The surface this nanobody covered on its target, a bacterial sulfurtransferase of the TusA family, comprised an acidic strand near the N-terminus, the end of a helix, and the loop and strand that follow that helix.

Target sequence: MSDGTPKHDAEWDAGDMGCGDLVLELRLRLKDMAAGKVLKLRATDPGAPEDIPAWCGLTGHSLTHKQHPNYWIKRK

Starting nanobody: QVQLVESGGGLVQAGDSLRLSCAASGRTSSLSNMAWFRQAPGKEREFVAAILLRSGLLYYADSVRGRFTISKDNAKNTVNLRMNSLKSEDTAIYYCAARTPYYAGGYFPPSGFDYWGQGTQVTVSS

The predicted pose of the binder on its target:
Amino acid sequence: MSDGTPKHDAEWDAGDMGCGDLVLELRLRLKDMAAGKVLKLRATDPGAPEDIPAWCGLTGHSLTHKQHPNYWIKRK
Amino acid sequence: QVQLVESGGGLVQAGDSLRLSCAASGRTSSLSNMAWFRQAPGKEREFVAAILLRSGLLYYADSVRGRFTISKDNAKNTVNLRMNSLKSEDTAIYYCAARTPYYAGGYFPPSGFDYWGQGTQVTVSS
Repeated sequence: MSDGTPKHDAEWDAGDMGCGDLVLELRLRLKDMAAGKVLKLRATDPGAPEDIPAWCGLTGHSLTHKQHPNYWIKRK
Repeated sequence: QVQLVESGGGLVQAGDSLRLSCAASGRTSSLSNMAWFRQAPGKEREFVAAILLRSGLLYYADSVRGRFTISKDNAKNTVNLRMNSLKSEDTAIYYCAARTPYYAGGYFPPSGFDYWGQGTQVTVSS
């Protein structure tokens, strides 16, 4: 564990994708991963710090670490 | 039928960067992911990085995470591997590979890949 961030299994760079598109595309990508695996998401949209934690709470995915623009999301 | 052609290998110094390319041609629409593997002398072929072509999800071997970047050029059906901070341990023949079956979960055994390029040599001197 090199810098205190969690290990992750997959990565996706969403860029500045807006909040509606961001969570839709995030759902689709997490569906492509096995349960329990961790996605490192890069999301530069200024709404991401509010939107990603909320979306994880609604869907049941775990936000294991957040350090904007990066989010570590464990697929449920 | 898919054909894969690697390019960009060469001799570099430790600490340098290098960019490999893999051009795919033929019936590429059926491919689910493309990957880079490497094989050093006397060792088995090992996974380096993969991209899932539909979702854009990226996977890396622990030994290269943070140093190597896999990406896709959608316009050219080309997958690239940018290799930064090269070490002598990165010396190997690098192979581009592709497969059609879709698997979730980030598992990339060489035996699961149907199509292979010829390989390109990367040599990192100190």

All structures were computed, and every verdict on binding came from a prediction rather than a measurement. Numbering is sequential along each chain, not an antibody scheme; in the interface described here, residues below 40 are the target's and those above 50 the binder's.

At the start, the binder's CDR2 lay along the target's D9 to E11 and reached R29 and M33. Framework residues Y60 and R65 met E11, R65 also held H8, and Y102 of CDR3 hydrogen-bonded to D32. Each candidate was compared with the template, the best design up to that point.

## Candidate 1: L57I/Y59F

In CDR2, L57 packed against the target's R29 and M33, and Y59 against D9 and A10. Taking on L57I/Y59F was predicted to cost the binder affinity. No reliable complex emerged, so neither the shifted branch point at 57 nor the missing hydroxyl at 59 could be singled out.

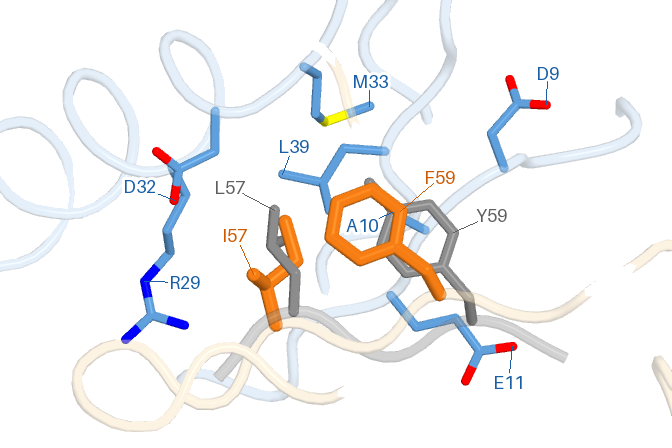
L57I/Y59F near the target's D9, A10, R29 and M33, with old side chains gray, new ones orange and target residues blue. Throughout, dashed lines are the polar contacts of just the one model drawn; some don't hold up in repeat predictions, and the text doesn't count them.

## Candidate 2: S55T/G56T

S55 made a backbone hydrogen bond with the target's R29, while G56 only grazed E11 and W12. The computed outcome of S55T/G56T was a gain in binding, and this became the template. T55 kept the bond and added packing against R29, which T56 also brushed. The extra methyl at 55 may have covered the arginine's aliphatic stem, while replacing glycine may have steadied the loop.

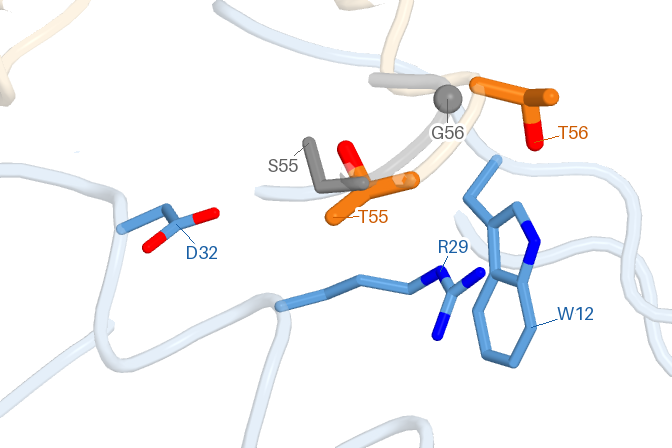
S55T/G56T beside the target's W12, R29 and D32.

## Candidate 3: Y102S/A104R/P109G

In CDR3, Y102 hydrogen-bonded to and rested on the target's D32, A104 skimmed it, and P109 had no lasting contact. Y102S/A104R/P109G was predicted to reduce affinity sharply. The model found no convincing placement. Serine lacks tyrosine's reach and glycine loosens a loop, but the three effects were inseparable.

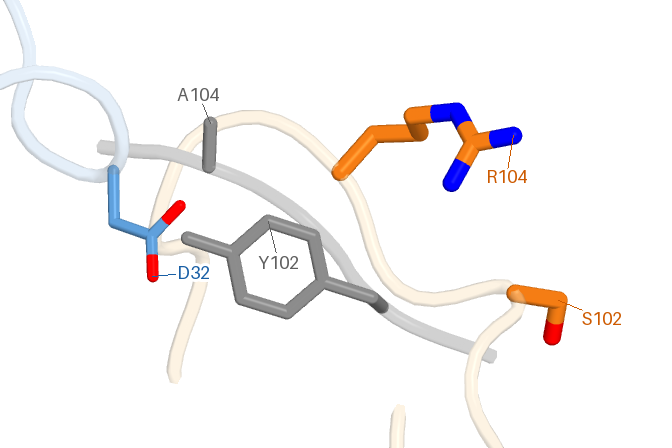
A104R and Y102S near the target's D32, overlaid on the template's pose.

## Candidate 4: L52I/Y59W

L52 of CDR2 lightly touched the target's D32, and Y59 lay on D9 and A10. With L52I/Y59W, the modelled result was improved binding, and the template was updated. I52 remained peripheral, but W59 extended its packing to M33 and K37. The broad indole probably suited the shelf formed by methionine and the lysine stem. The binder's R65 gained a hydrogen bond to the D9 backbone and G105 a backbone bond with A34, although Y102 let go of D32.

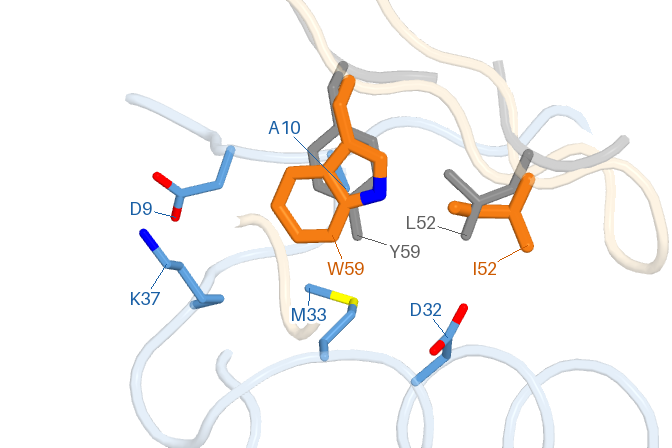
Y59W and L52I with the target's D9, A10, D32, M33 and K37.

## Candidate 5: L58H/G105L

Both old residues bound through the main chain, L58 of CDR2 to the target's E11 and G105 of CDR3 to A34. The predicted outcome of L58H/G105L was a large loss of binding, with no dependable pose. A leucine at 105 may have crowded the close approach of the two backbones, though histidine could also have contributed.

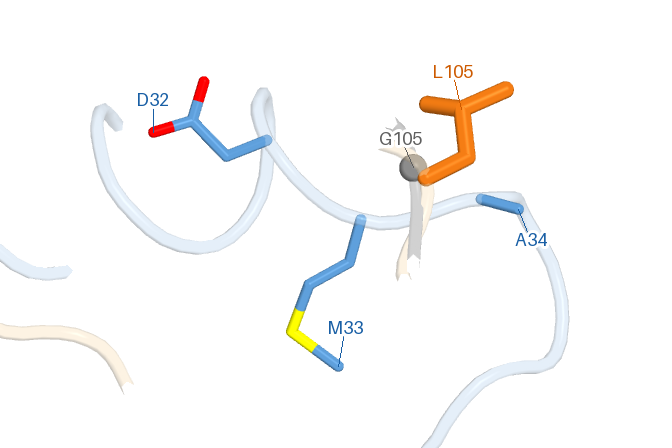
G105L beside the target's D32, M33 and A34.

## Candidate 6: T56G/W59Y

T56 brushed the target's E11, W12 and R29, while W59 covered D9, A10, M33 and K37. The double reversion T56G/W59Y was expected to weaken affinity greatly. Tyrosine reached only D9 and A10, glycine missed R29, and the R65–D9 and G105–A34 bonds vanished. This suggested that the larger ring, the threonine or both had supported contacts beyond their own.

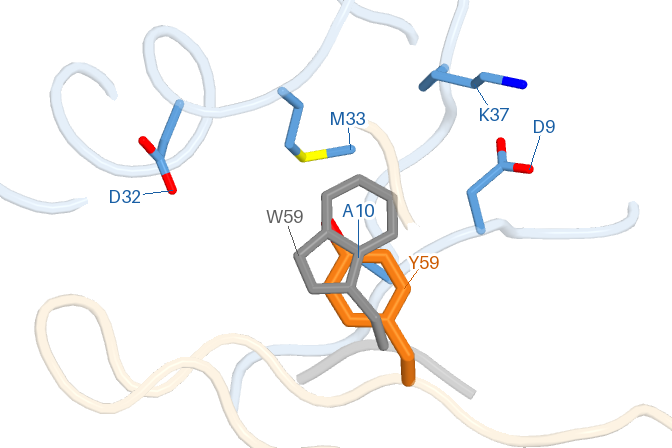
W59Y with the target's D9, A10, M33 and K37.

## Candidate 7: T55Y/W59L

T55 held the target's R29 by a backbone bond and packing, and W59 spanned D9 to K37. Were the binder to adopt T55Y/W59L, the prediction was for much weaker binding. No trustworthy complex was obtained. Leucine probably covered too little of the tryptophan's shelf, and tyrosine may have been too bulky beside the helix.

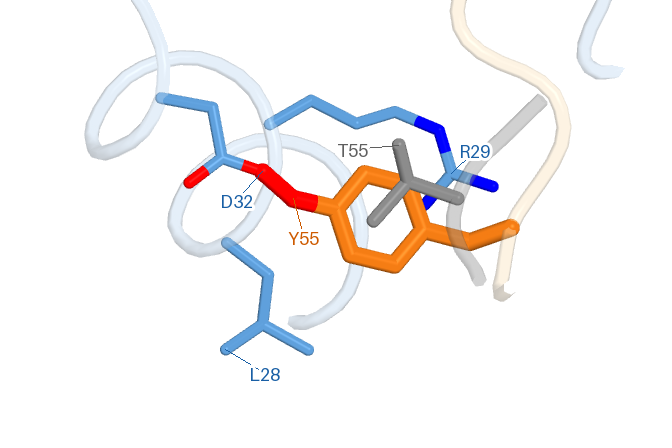
T55Y near the target's L28, R29 and D32.

## Candidate 8: L57F/Y103G/G105D

L57 packed on the target's R29 and M33. In CDR3, Y103 hydrogen-bonded to the backbone of M33 and A34, and G105 to that of A34. The computed outcome of L57F/Y103G/G105D was a steep loss of binding, and the binder found no settled position. Removing the tyrosine and placing a carboxylate near the target's D32 were plausible causes, as was the rigid ring at 57.

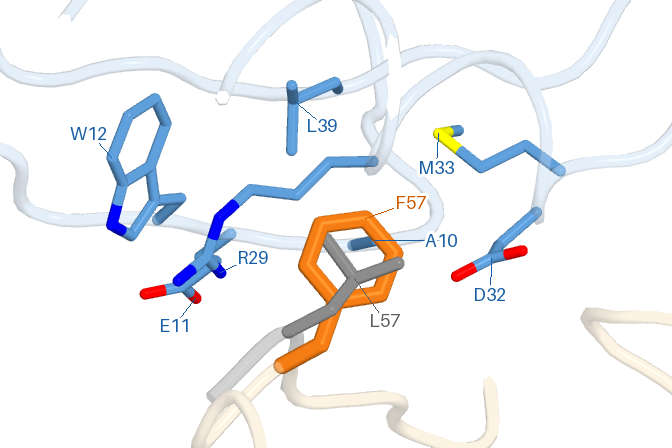
L57F among the target's A10, R29, M33 and L39.

## Candidate 9: T56V/L57M

T56 sat loosely by the target's E11, W12 and R29, and L57 lay against R29 and M33. T56V/L57M was predicted to leave affinity about the same, so the template stayed. Flexible methionine reproduced leucine's contacts, and valine's similar shape suggested that the hydroxyl at 56 was dispensable. Y102 and A104 gained packing on D32, and G105 switched its bond from A34 to D32, but the W59–K37 and R65–D9 contacts were lost.

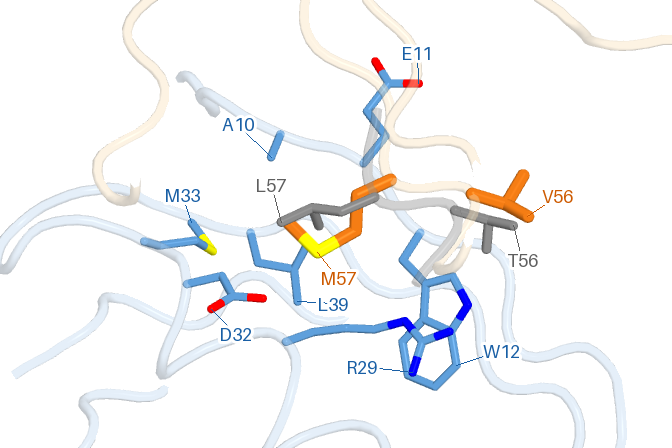
L57M and T56V near the target's E11, W12, R29 and M33.

## Candidate 10: L57Y/L58P/Y103F

L57 rested on the target's R29 and M33, L58 paired with the E11 backbone, and Y103 bonded to the backbone of M33 and A34. With L57Y/L58P/Y103F, modelled binding fell heavily, leaving no credible pose. Proline lacks the amide hydrogen used in strand pairing and phenylalanine lacks tyrosine's hydroxyl, so two polar anchors may have gone at once.

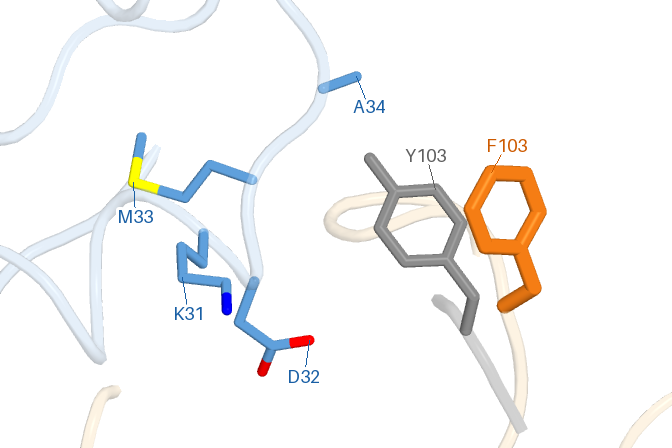
Y103F near the target's D32, M33 and A34, overlaid on the template's pose.

## Candidate 11: I52F/W59V

I52 just reached the target's D32, whereas W59 packed on D9, A10, M33 and K37. The expected outcome of I52F/W59V was a major loss of binding. The complex could not be placed with confidence. Valine was probably too short to replace the indole, although the added bulk at 52 may have shared the blame.

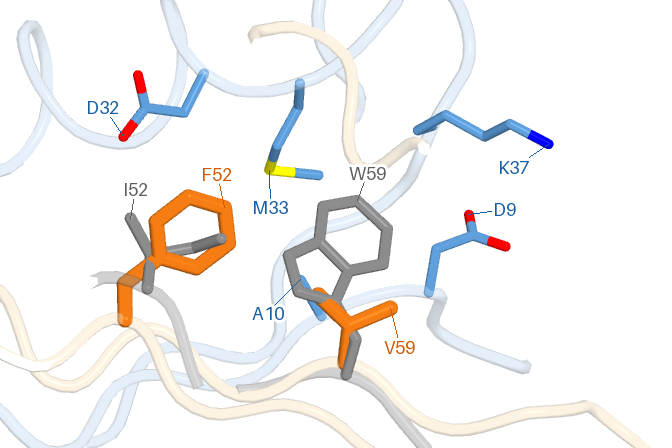
W59V and I52F with the target's D9, A10, D32, M33 and K37.

## Candidate 12: T56G/A104R

T56 grazed the target's E11, W12 and R29, and A104 made no persistent contact. T56G/A104R was predicted to lower affinity substantially. R104 packed on D32 without forming a salt bridge, and the G105–A34 bond disappeared. Both reversions to G56 had now accompanied large losses, hinting that the loop benefited from a side chain there, though neither isolated it.

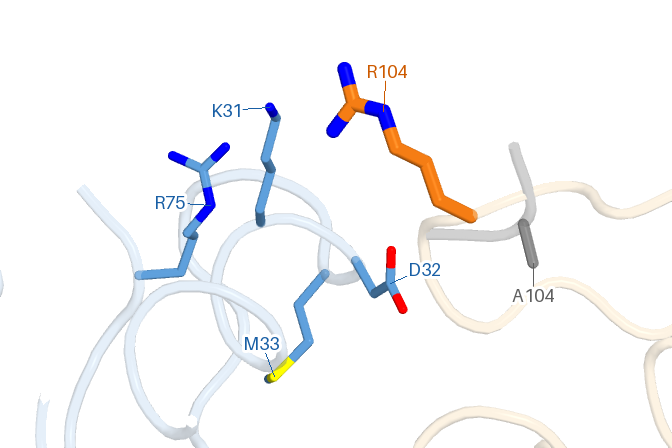
A104R beside the target's K31, D32 and M33.

## Candidate 13: I52V/Y103H/G105E

I52 skimmed the target's D32, while Y103 and G105 hydrogen-bonded to the loop backbone just beyond it. Adopting I52V/Y103H/G105E gave weaker predicted binding. V52 and H103 made no steady contact, and E105 lay against D32 instead of bonding to A34. Hydrogen bonds had been traded for a meeting of like charges, a likely reason for the decline.

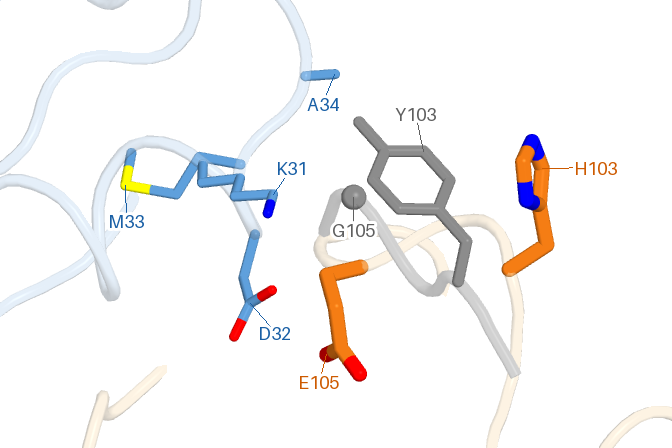
G105E and Y103H near the target's D32, M33 and A34.

## Candidate 14: I52F/L58Q

I52 lay at the fringe of the target's D32, and L58 was backbone-bonded to E11. The modelled outcome of I52F/L58Q was a large drop in binding. F52 packed on D32 and Q58 kept the backbone bond, but the W59–K37, R65–D9 and G105–A34 contacts were lost. The ring may have nudged the binder out of position, so that one new contact cost several others.

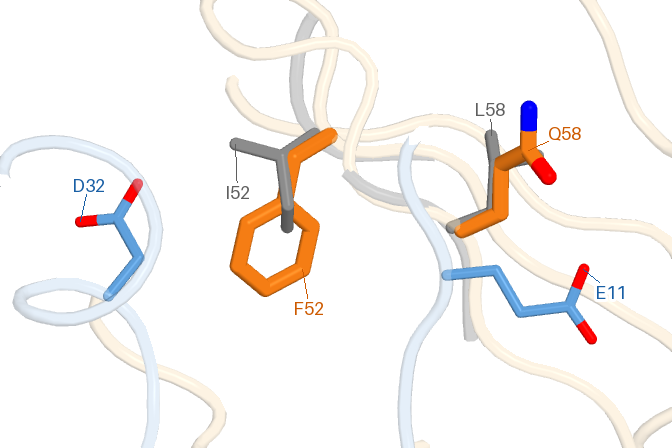
L58Q and I52F with the target's E11 and D32.

## Candidate 15: T55S/G105D

T55 bonded to and packed on the target's R29, and G105 paired with the A34 backbone. T55S/G105D was predicted to reduce affinity severely. S55 retained both R29 contacts, while D105 exchanged A34 for a backbone hydrogen bond with K37. R65 left D9 for a hydrogen bond to H8 and a salt bridge with E11, and Y102 bonded to the D32 backbone. These contacts did not explain the loss, though burying an aspartate may have been costly.

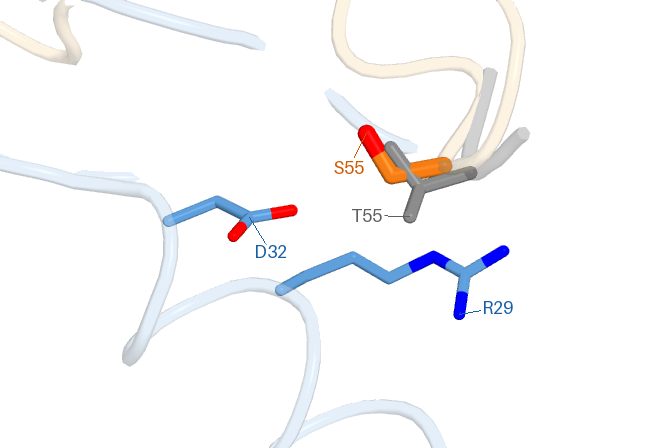
T55S beside the target's R29 and D32.

## Candidate 16: T56H/W59R/G105Q

T56 brushed the target's E11, W12 and R29, W59 covered D9, A10, M33 and K37, and G105 bonded to A34. Were the binder to carry T56H/W59R/G105Q, computed binding would be far weaker. No well-defined complex appeared. Arginine might seem to suit D9, but it would also approach the positive K37 and give up the indole's broad face; the other mutations may have added to the damage.

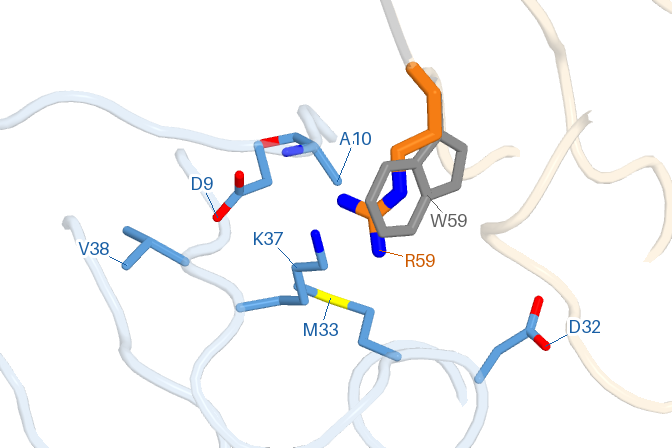
W59R near the target's D9, A10, M33 and K37, overlaid on the template's pose.

## Candidate 17: T55L/L58V/A104P

T55 engaged the target's R29, L58 met E11 through its backbone, and A104 had no regular partner. The predicted outcome of T55L/L58V/A104P was a gain in binding, making it the template. L55 kept the R29 contacts and reached D32, V58 added packing to its E11 bond, and P104 settled against D32. Y102 regained its hydrogen bond and packing there, and G105 moved its backbone bond from A34 to D32, while the R65–D9 bond was lost. Valine's preference for strands and proline's rigidity may both have helped, but no mutation could be credited alone.

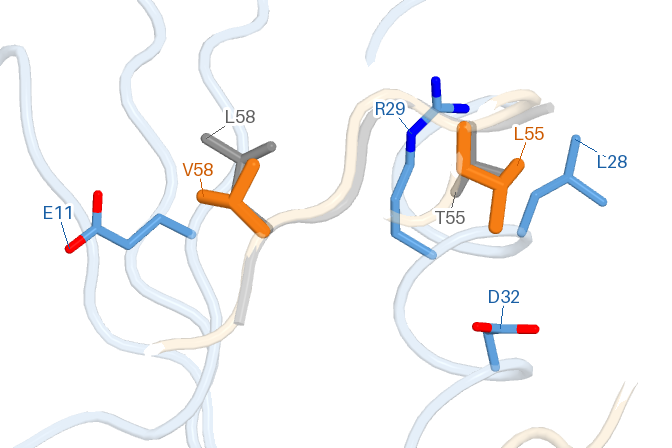
T55L and L58V with the target's E11, L28, R29 and D32.

## What the target favored

Candidate 17 was the best design overall, differing from the start by L52I/S55L/G56T/L58V/Y59W/A104P. Its predicted binding was far stronger than the starting nanobody's, and its interface was modelled with moderate confidence.

Final nanobody: QVQLVESGGGLVQAGDSLRLSCAASGRTSSLSNMAWFRQAPGKEREFVAAIILRLTLVWYADSVRGRFTISKDNAKNTVNLRMNSLKSEDTAIYYCAARTPYYPGGYFPPSGFDYWGQGTQVTVSS

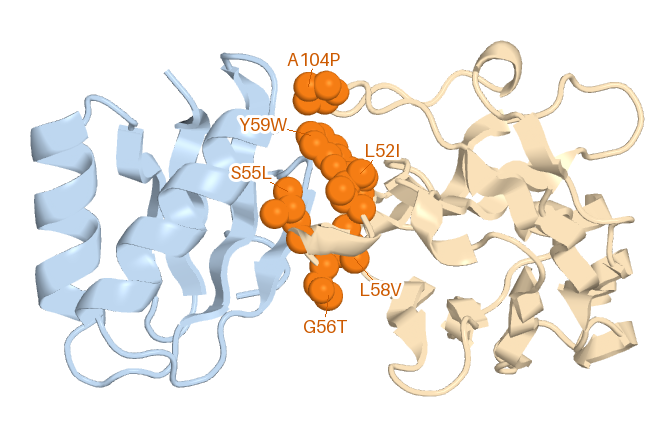
The final complex, with the target pale blue, the binder pale orange and side chains that differ from the start as orange spheres.

The predictions favored packing and backbone hydrogen bonds over added charges, despite the target's charged surface. CDR2 carried much of the interface. They favored tryptophan at 59 across the target's D9, A10, M33 and K37, and an aliphatic residue at 58 whose backbone could pair with E11. Leucine or methionine suited 57, and leucine at 55 bridged R29 and D32. Position 56 did well with threonine or valine, and 52 with isoleucine. The framework's Y60 and R65, never mutated, held E11 and H8.

In CDR3, the predictions favored Y102, P104 and G105 gathered around the target's D32, with tyrosine retained at 103. Because mutations always came in groups, the warnings were inferences: avoid replacing W59, Y103 or G105, placing aromatic rings at 52, 55 or 57, returning to glycine at 56, or putting proline or polar residues at 58 or arginine at 104.